A surface crowded with aspartates and glutamates poses a chemical problem: any carboxylate that a binder covers gives up water and needs a polar partner in return, while the nonpolar side chains in between call for close packing. The site considered here, on a YopX protein domain-containing protein from Desulfuromonadia, presented this mixture to a nanobody. Nothing was measured in the laboratory, and all structures and effects on binding were predicted by a model.

Target sequence: MIIDGTYEIVEMEQWDKEAIDLVEPGYIRIKGNRGELHFICVDGDMDIRRDKAGGYKFSWDGNDECDSASGFGEFVCDGDILTGRIYCHDGDDSSFVAKKIL

Starting nanobody: QVQLVESGGGLVQPGGSLRLSCVDSRSIFSRYIKNWYRQAPGKERELVAALSARGVTKYADSVKGRFTISRDNAKNTVYLQMRDLKPEDTAVYYCNLRKATRPRDGPWGQGTQVTVSS

Predicted structure:
């Protein structure tokens, strides 16, 4: 897709940058309708769909360390910037901003 | 609301050592990220050290090599071992437990004062 690439997560409303990068710099990697997300100690596989309004929606499944974790989210892409929200099943939600690095 | 209790602060000379403790009696202790923050007068609260449930650690650059975070899950206790203390380490130190997928479940303790003065 046009949005394919690796995006560094630079902001989340629930976390400062140091926390986002606890293990490694937070990121969203997109290739076609698949992706990978990482923030804090969460790792997830993404299934991405374009919605009718020109944005994107996704589901994700993965881990919060030793615990299973999953959810969904949404974002828009404006140039090299992703702006969106991630929702965690049985958890909280957060905004995010990610900037393309590759 | 909170079962977090910090202790171990005090007055020390530069180059000295202190060990801070934080006890949380909740059953969630082992699965949450353990954090130490500090706040000096007139400054914002800053992250000092973090320890994930799997044992991944992160330290602020200003304390790397001098501070060590650890835990004892059986005692629901997180520690901050501080060595080679400097006047700029003077602050109130707080522990905080957080889950990455549940950030609102991270209560704060009352804090413990650390003062480094010659």
């Amino acid at each position: 897709m046009i949005i394919d690439g690796t995006y560094e997560i630079v902001e989340m409303e629930q976390w400062d940058k140091e926390a986002i990068d606890l293990v490694e710099p937070g990121y969203i990697r997109i290739k076609g309708n698949r992706g990978e997300l990482h923030f804090i100690c969460v790792d997830g596989d993404m299934d991405i769909r374009r919605d009718k309004a020109g944005g994107y929606k996704f589901s994700w499944d993965g881990n919060d360390e030793c615990d299973s974790a999953s959810g969904f989210g949404e974002f828009v892409c404006d140039g090299d910037i992703l702006t969106g929200r991630i929702y965690c099943h049985d958890g909280d939600d957060s905004s995010f901003v990610a900037k393309k690095i590759l | 609301q909170v079962q977090l209790v910090e202790s171990g602060g005090g007055l020390v000379q530069p180059g000295g050592s202190l060990r801070l403790s934080c006890v949380d009696s909740r059953s969630i202790f082992s699965r949450y990220i353990k954090n130490w923050y500090r706040q000096a007068p007139g400054k914002e609260r800053e992250l000092v050290a973090a320890l994930s449930a799997r044992g991944v650690t992160k330290y602020a650059d200003s304390v790397k090599g001098r501070f060590t975070i650890s835990r004892d899950n059986a005692k629901n206790t997180v520690y901050l071992q501080m060595r080679d203390l400097k006047p700029e380490d003077t602050a109130v130190y707080y522990c905080n437990l957080r889950k990455a997928t549940r950030p609102r479940d991270g209560p704060w303790g009352q804090g413990t004062q650390v003062t480094v003065s010659s």

Numbering ran sequentially along each chain, without an antibody scheme. In the starting model, CDR1 and CDR2 lay against target L22, V23 and C41 and the acidic loop from D64 to D67. CDR3 reached from that loop to target W15, I40 and D92. Each variant was built from, and compared with, the best design so far, called the incumbent.

R54F+R104T was predicted to be strongly affinity-reducing. In CDR2, R54 had rested against target E65 and C66 and hydrogen-bonded to E65, while R104 in CDR3 had met target D92 through packing and a backbone hydrogen bond. The variant could not be placed reliably on the target. Removing two positive charges beside acidic residues was a plausible cause, though neither mutation was tested alone.

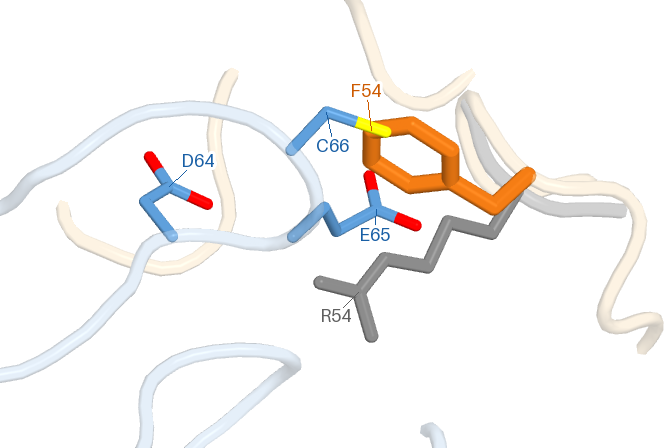
R54F laid onto the incumbent's pose, with the old side chain in gray, the new one in orange, and target D64, E65 and C66 in blue. Throughout, dashed lines are the polar contacts of just the one model drawn; a bond that most other predictions lack is treated as absent in the text.

I33Y+P103Y greatly weakened predicted binding. I33 in CDR1 had made nonpolar contact with target L22 and C41, and P103 in CDR3 had lain against target Q14, W15 and D92. No dependable arrangement emerged for the two tyrosines. Their rings may have been too large for these spaces, and losing proline may also have loosened CDR3.

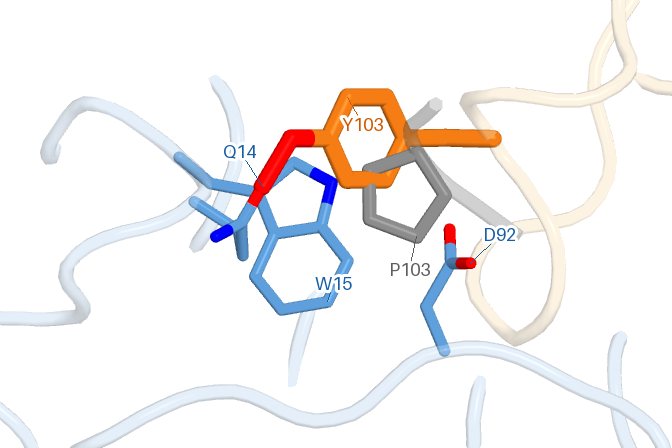
P103Y beside target Q14, W15 and D92.

There was reason to expect that R98E made binding much weaker. This CDR3 arginine had donated a hydrogen bond to the backbone of target Q14 and leaned on W15. With glutamate, the model found no convincing complex. A carboxylate could not donate that bond, and probably more importantly, it brought negative charge toward an already acidic surface.

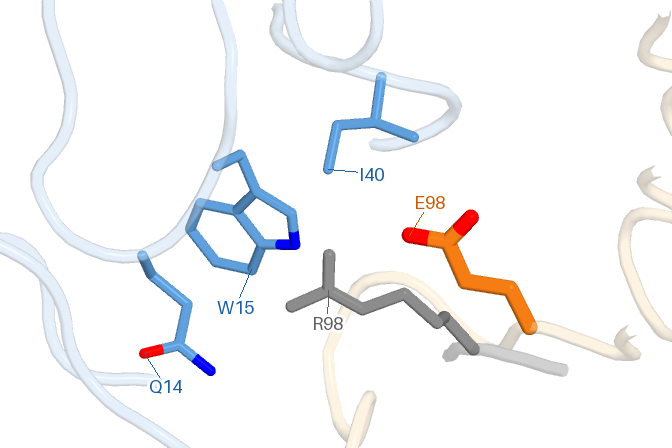
R98E with target Q14, W15 and I40.

T101W was annotated as probably a far worse binder. The small CDR3 threonine had fitted against target D64 and C88, hydrogen-bonding to D64 while its main chain paired with that of target D92. The position of the variant was uncertain, but the simplest inference was that a bulky indole could not fit where threonine had.

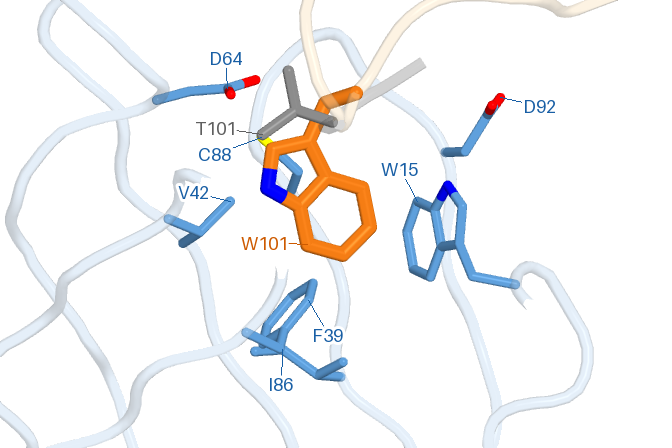
T101W among target W15, F39, V42, D64, C88 and D92.

Within CDR2, S52E+R54Q strongly disfavored binding in the model. Both original residues had hydrogen-bonded to target E65, and the variant had no well-defined docking geometry. Placing a glutamate next to that carboxylate while withdrawing a nearby positive charge probably turned attraction into repulsion.

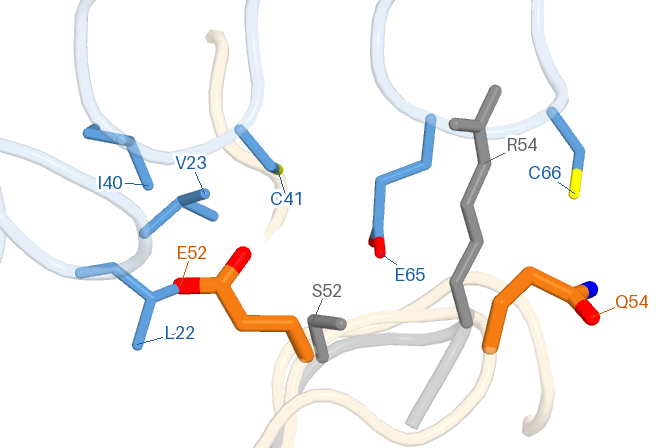
S52E+R54Q superimposed on the incumbent's pose, near target L22, C41, E65 and C66.

The prediction for A50Y+A100V+P103K was a large loss of affinity. A50 in CDR2 had only grazed target L22, A100 in CDR3 had sat against target I40, and P103 had covered target Q14, W15 and D92. No trustworthy contacts replaced these. All three side chains grew, so crowding may have outweighed any benefit from lysine's charge.

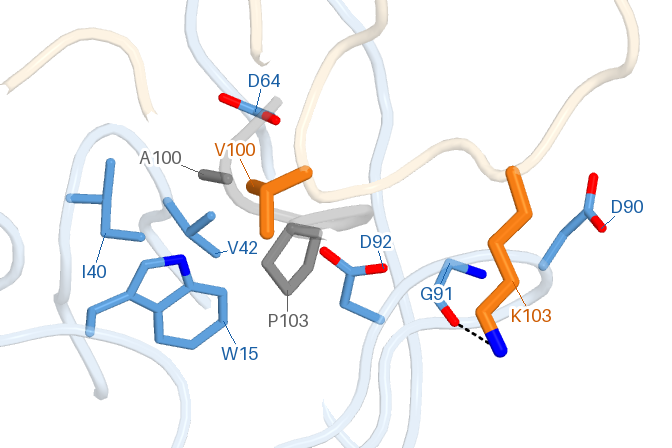
A100V+P103K near target W15, I40, D64, D90 and D92.

R54H+A100D+T101L sharply weakened computed binding. These binder positions had engaged target E65 and C66, I40, and D64, C88 and D92, respectively, and the model could no longer settle on a pose. Aspartate put a charge beside a hydrophobic side chain, leucine lacked threonine's hydroxyl, and histidine gave up most of arginine's charge. Any of these could have contributed.

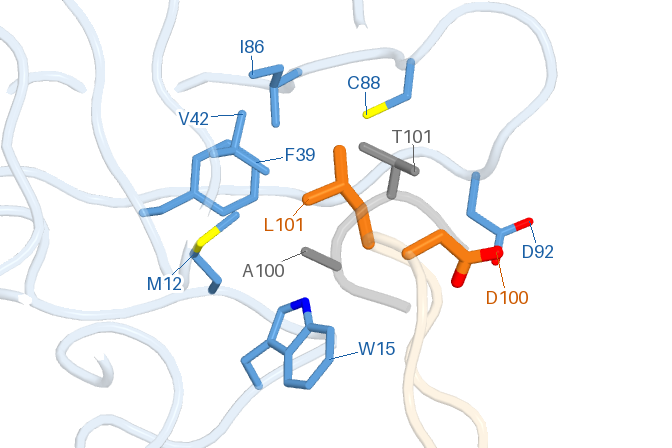
A100D+T101L overlaid on the incumbent's pose, among target W15, F39, V42, C88 and D92.

R98M+T101N was expected to make binding much weaker. Methionine could not reproduce the hydrogen bond from R98 to the backbone of target Q14. Asparagine remained polar, but differed in reach and shape from the threonine that had bonded to target D64. With no reliable structure, the two effects could not be separated. The starting design remained the incumbent.

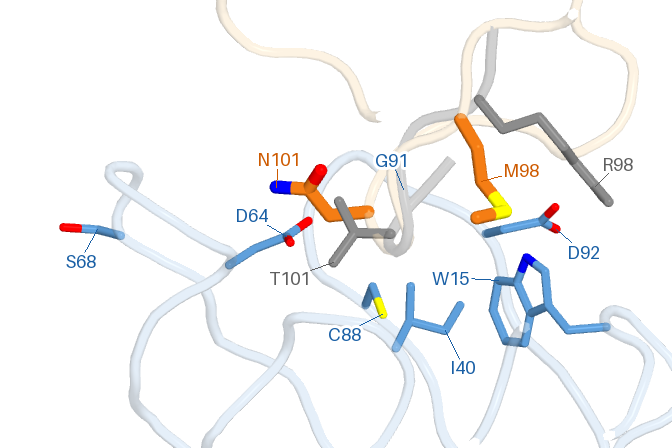
R98M+T101N with target W15, I40, D64, C88 and D92.

K58L was annotated as probably a better binder and became the incumbent. In CDR2, lysine had lain along target E18, D21 and L22 without forming a salt bridge. Leucine kept the contacts with E18 and L22, suggesting that a hydrocarbon could do the same job without the cost of partly burying a charge. Elsewhere, binder R104 gained contact with target Q14, and binder T101 lost its hydrogen bond to target D64.

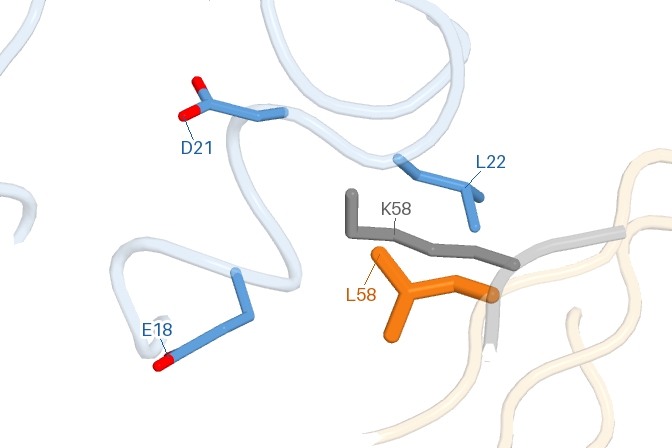
K58L beside target E18, D21 and L22.

In CDR2 and CDR3, R54Y+R98Y favored predicted binding, and both mutations were carried forward with K58L. Y54 preserved the backbone hydrogen bond to target E65 and the packing against E65 and C66, and added a bond to the C66 backbone. Y98 hydrogen-bonded to target W15, replacing arginine's contacts with Q14 and W15. Binder L47 also reached target A19, binder A100 gained a backbone bond to target D64, and binder K99 shifted its packing from target D64 to D67.

Neither arginine was therefore indispensable. Tyrosine's combination of a broad ring and a hydroxyl apparently suited these sites, although the gain belonged to the pair.

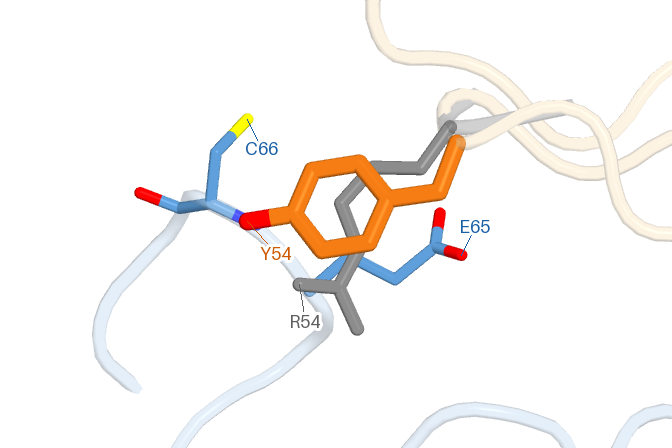
R54Y against target E65 and C66.

R102S was classed as affinity-reducing by the model. In the incumbent, this CDR3 arginine formed a salt bridge with target D90, hydrogen-bonded to its backbone and rested on G91. Serine scarcely reached target G91 and D92. Binder T101 gained hydrogen bonds to target D64, but these apparently did not repay the lost ion pair and other lost contacts, so R102 stayed.

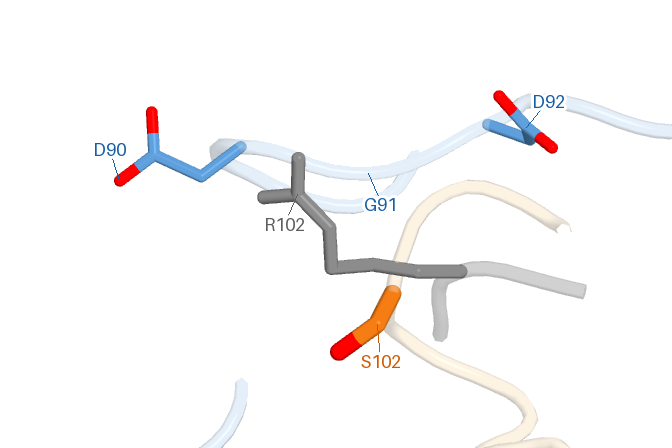
R102S near target D90, G91 and D92.

R31H+S52T+T101S strengthened predicted binding, and all three mutations joined the incumbent. In CDR1, H31 exchanged arginine's salt bridge with target D67 for a hydrogen bond, and touched C66 as well as D67. T52 kept serine's bond to target E65 and, with its extra methyl group, met target L22 and C41. S101 gave up target C88 and the main-chain pairing with D92, instead bonding to target D64 through both backbone and side chain.

Nearby, binder Y98 traded its hydrogen bond for packing against target W15 and I40, while binder L47 and L58 lost contact with target A19 and E18, respectively. A closer fit around the acidic loop was a reasonable explanation, though no single mutation could be credited.

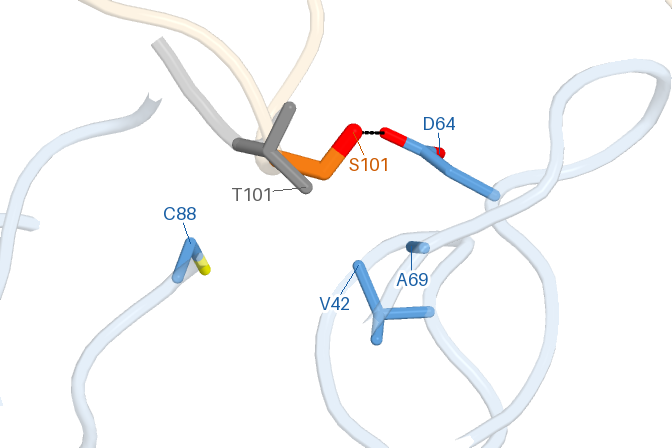
T101S with target V42, D64, A69 and C88.

There was reason to expect weaker binding from A100T, and it was not kept. Threonine retained alanine's contact with target I40 and its backbone bond to D64, and also touched target W15, F39 and V42. However, binder Y98 lost its contact with I40. The extra packing did not explain the result; the branched side chain may have displaced its neighbor or buried a hydroxyl without a partner.

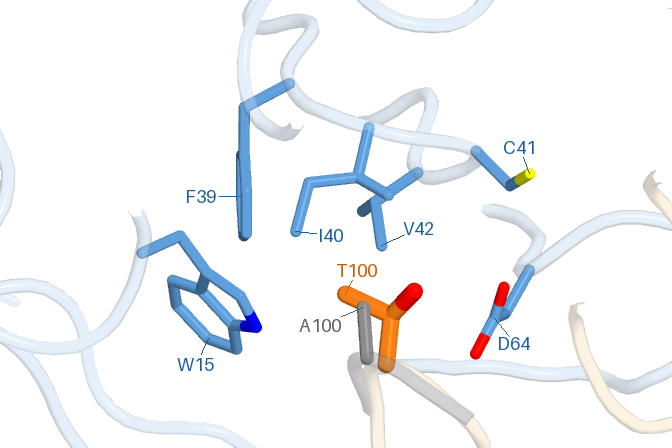
A100T among target W15, F39, I40, V42 and D64.

Y98D+K99P was marked as probably a far worse binder. Y98 had covered target W15 and I40, while K99 in CDR3 had formed salt bridges with both target D64 and D67. The variant yielded no credible pose. Proline removed those ion pairs and constrained the backbone, and aspartate introduced the same charge that had fared badly in R98E.

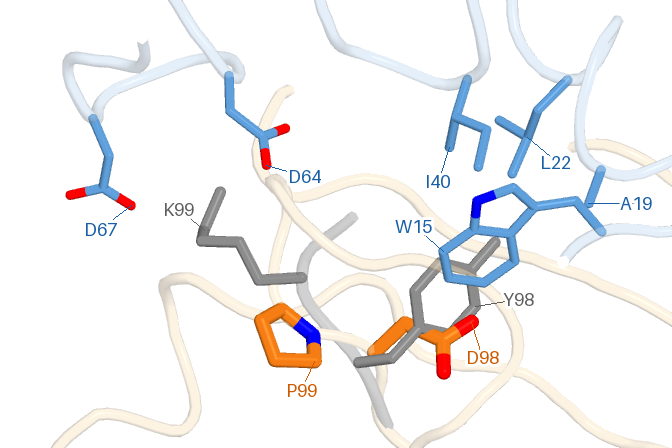
Y98D+K99P mapped onto the incumbent's pose, with target W15, I40, D64 and D67.

Within the binding loops, T52L+Y98F heavily disfavored modelled binding. L52 still touched target C41 but lost L22 and the hydrogen bond to E65, and binder Y54 lost a bond to the E65 backbone. F98 lay against target W15 and I40 as tyrosine had. The contacts thus pointed to the loss of a small hydroxyl-bearing residue at binder position 52, though that mutation was not isolated.

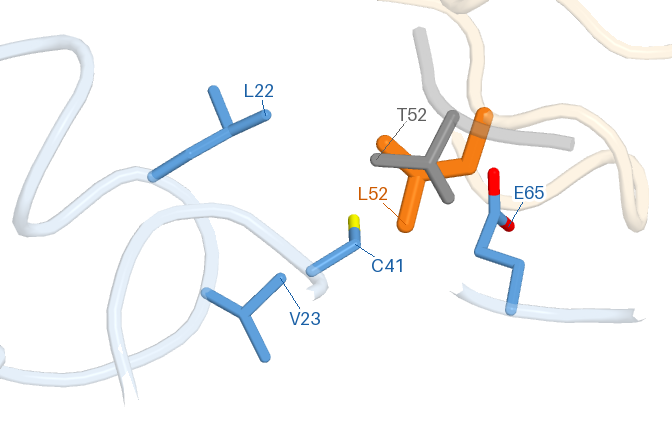
T52L beside target L22, V23, C41 and E65.

Y54S+P103R was predicted to reduce affinity severely. S54 hydrogen-bonded to target E65 but lost the ring's packing on E65 and C66 and the bonds to their backbones. R103 replaced proline's packing on target D90 and G91 with a main-chain bond to D90, without a salt bridge. CDR3 gained hydrogen bonds elsewhere, but binder A100 left target I40, and binder R104 lost its contacts with target W15 and D92. New polar contacts seemingly could not make up for the lost fit.

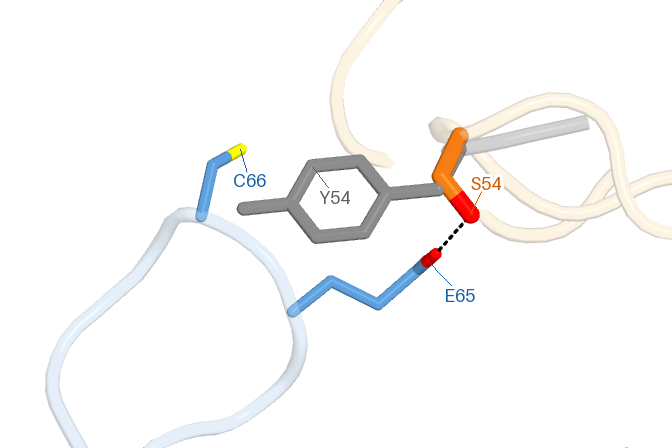
Y54S next to target E65 and C66.

H31Y+K99V+S101E greatly weakened computed binding. All three original residues had engaged the target's acidic loop: H31 at C66 and D67, K99 at D64 and D67, and S101 at D64. The variant's placement was unresolved. Removing lysine while adding a carboxylate beside target D64 probably created repulsion, and the part played by tyrosine remained unknown.

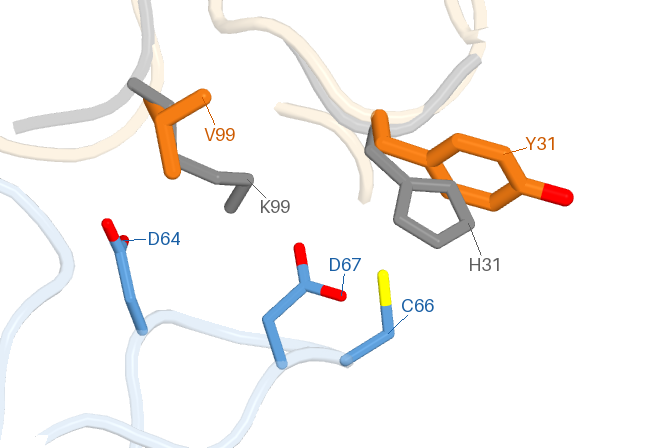
H31Y+K99V laid over the incumbent's pose, near target D64, C66 and D67.

S101Q was expected to make binding far weaker. Glutamine still hydrogen-bonded to target D64, reached A69 and C88, and paired its main chain with target D92. Yet the backbone bonds from binder positions 100 and 101 to D64 disappeared, as did the packing of binder K99 against target D67. The longer side chain probably pushed CDR3 away from the acidic loop.

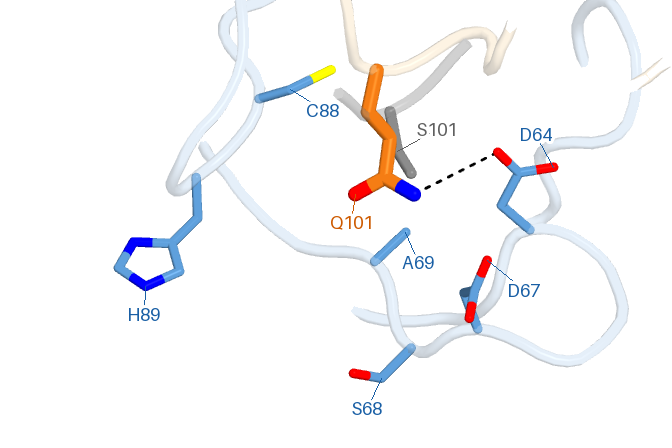
S101Q among target D64, D67, A69 and C88.

The best design overall was R31H+S52T+R54Y+K58L+R98Y+T101S. It was predicted to bind far better than the starting nanobody, and its interface was modelled with confidence.

Final sequence: QVQLVESGGGLVQPGGSLRLSCVDSRSIFSHYIKNWYRQAPGKERELVAALTAYGVTLYADSVKGRFTISRDNAKNTVYLQMRDLKPEDTAVYYCNLYKASRPRDGPWGQGTQVTVSS

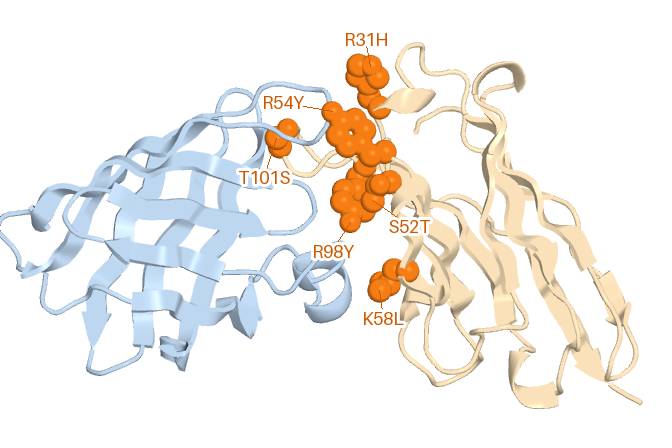
The whole final complex, with the target in pale blue, the binder in pale orange, and side chains that differ from the start as orange spheres.

Taken together, the predictions favored a binder that surrounded the target's D64 to D67 loop with well-placed hydrogen-bonding groups. Binder K99 supplied the positive charge, H31 bonded to target D67, and small hydroxyl-bearing residues at binder positions 52 and 101 met target E65 and D64. Y54 added aromatic packing and bonds to the loop's backbone. Around this polar core, the favored design set binder I33, A50, T52 and V56 against the target patch of L22, V23 and C41, placed Y98 over target W15 and I40, and kept alanine at position 100 and proline at 103. Leucine at 58 and arginine at 102 were also preferred when tested, although neither was among the final model's main contacts.

The predictions disfavored variants with new acidic residues at binder positions 52, 98, 100 or 101, larger side chains at 100 or 101, or no lysine at 99, although several of these changes were seen only in combination. Positive charge was not required everywhere on this acidic site: the model accepted its removal where the replacement offered good packing or a well-aimed hydrogen bond.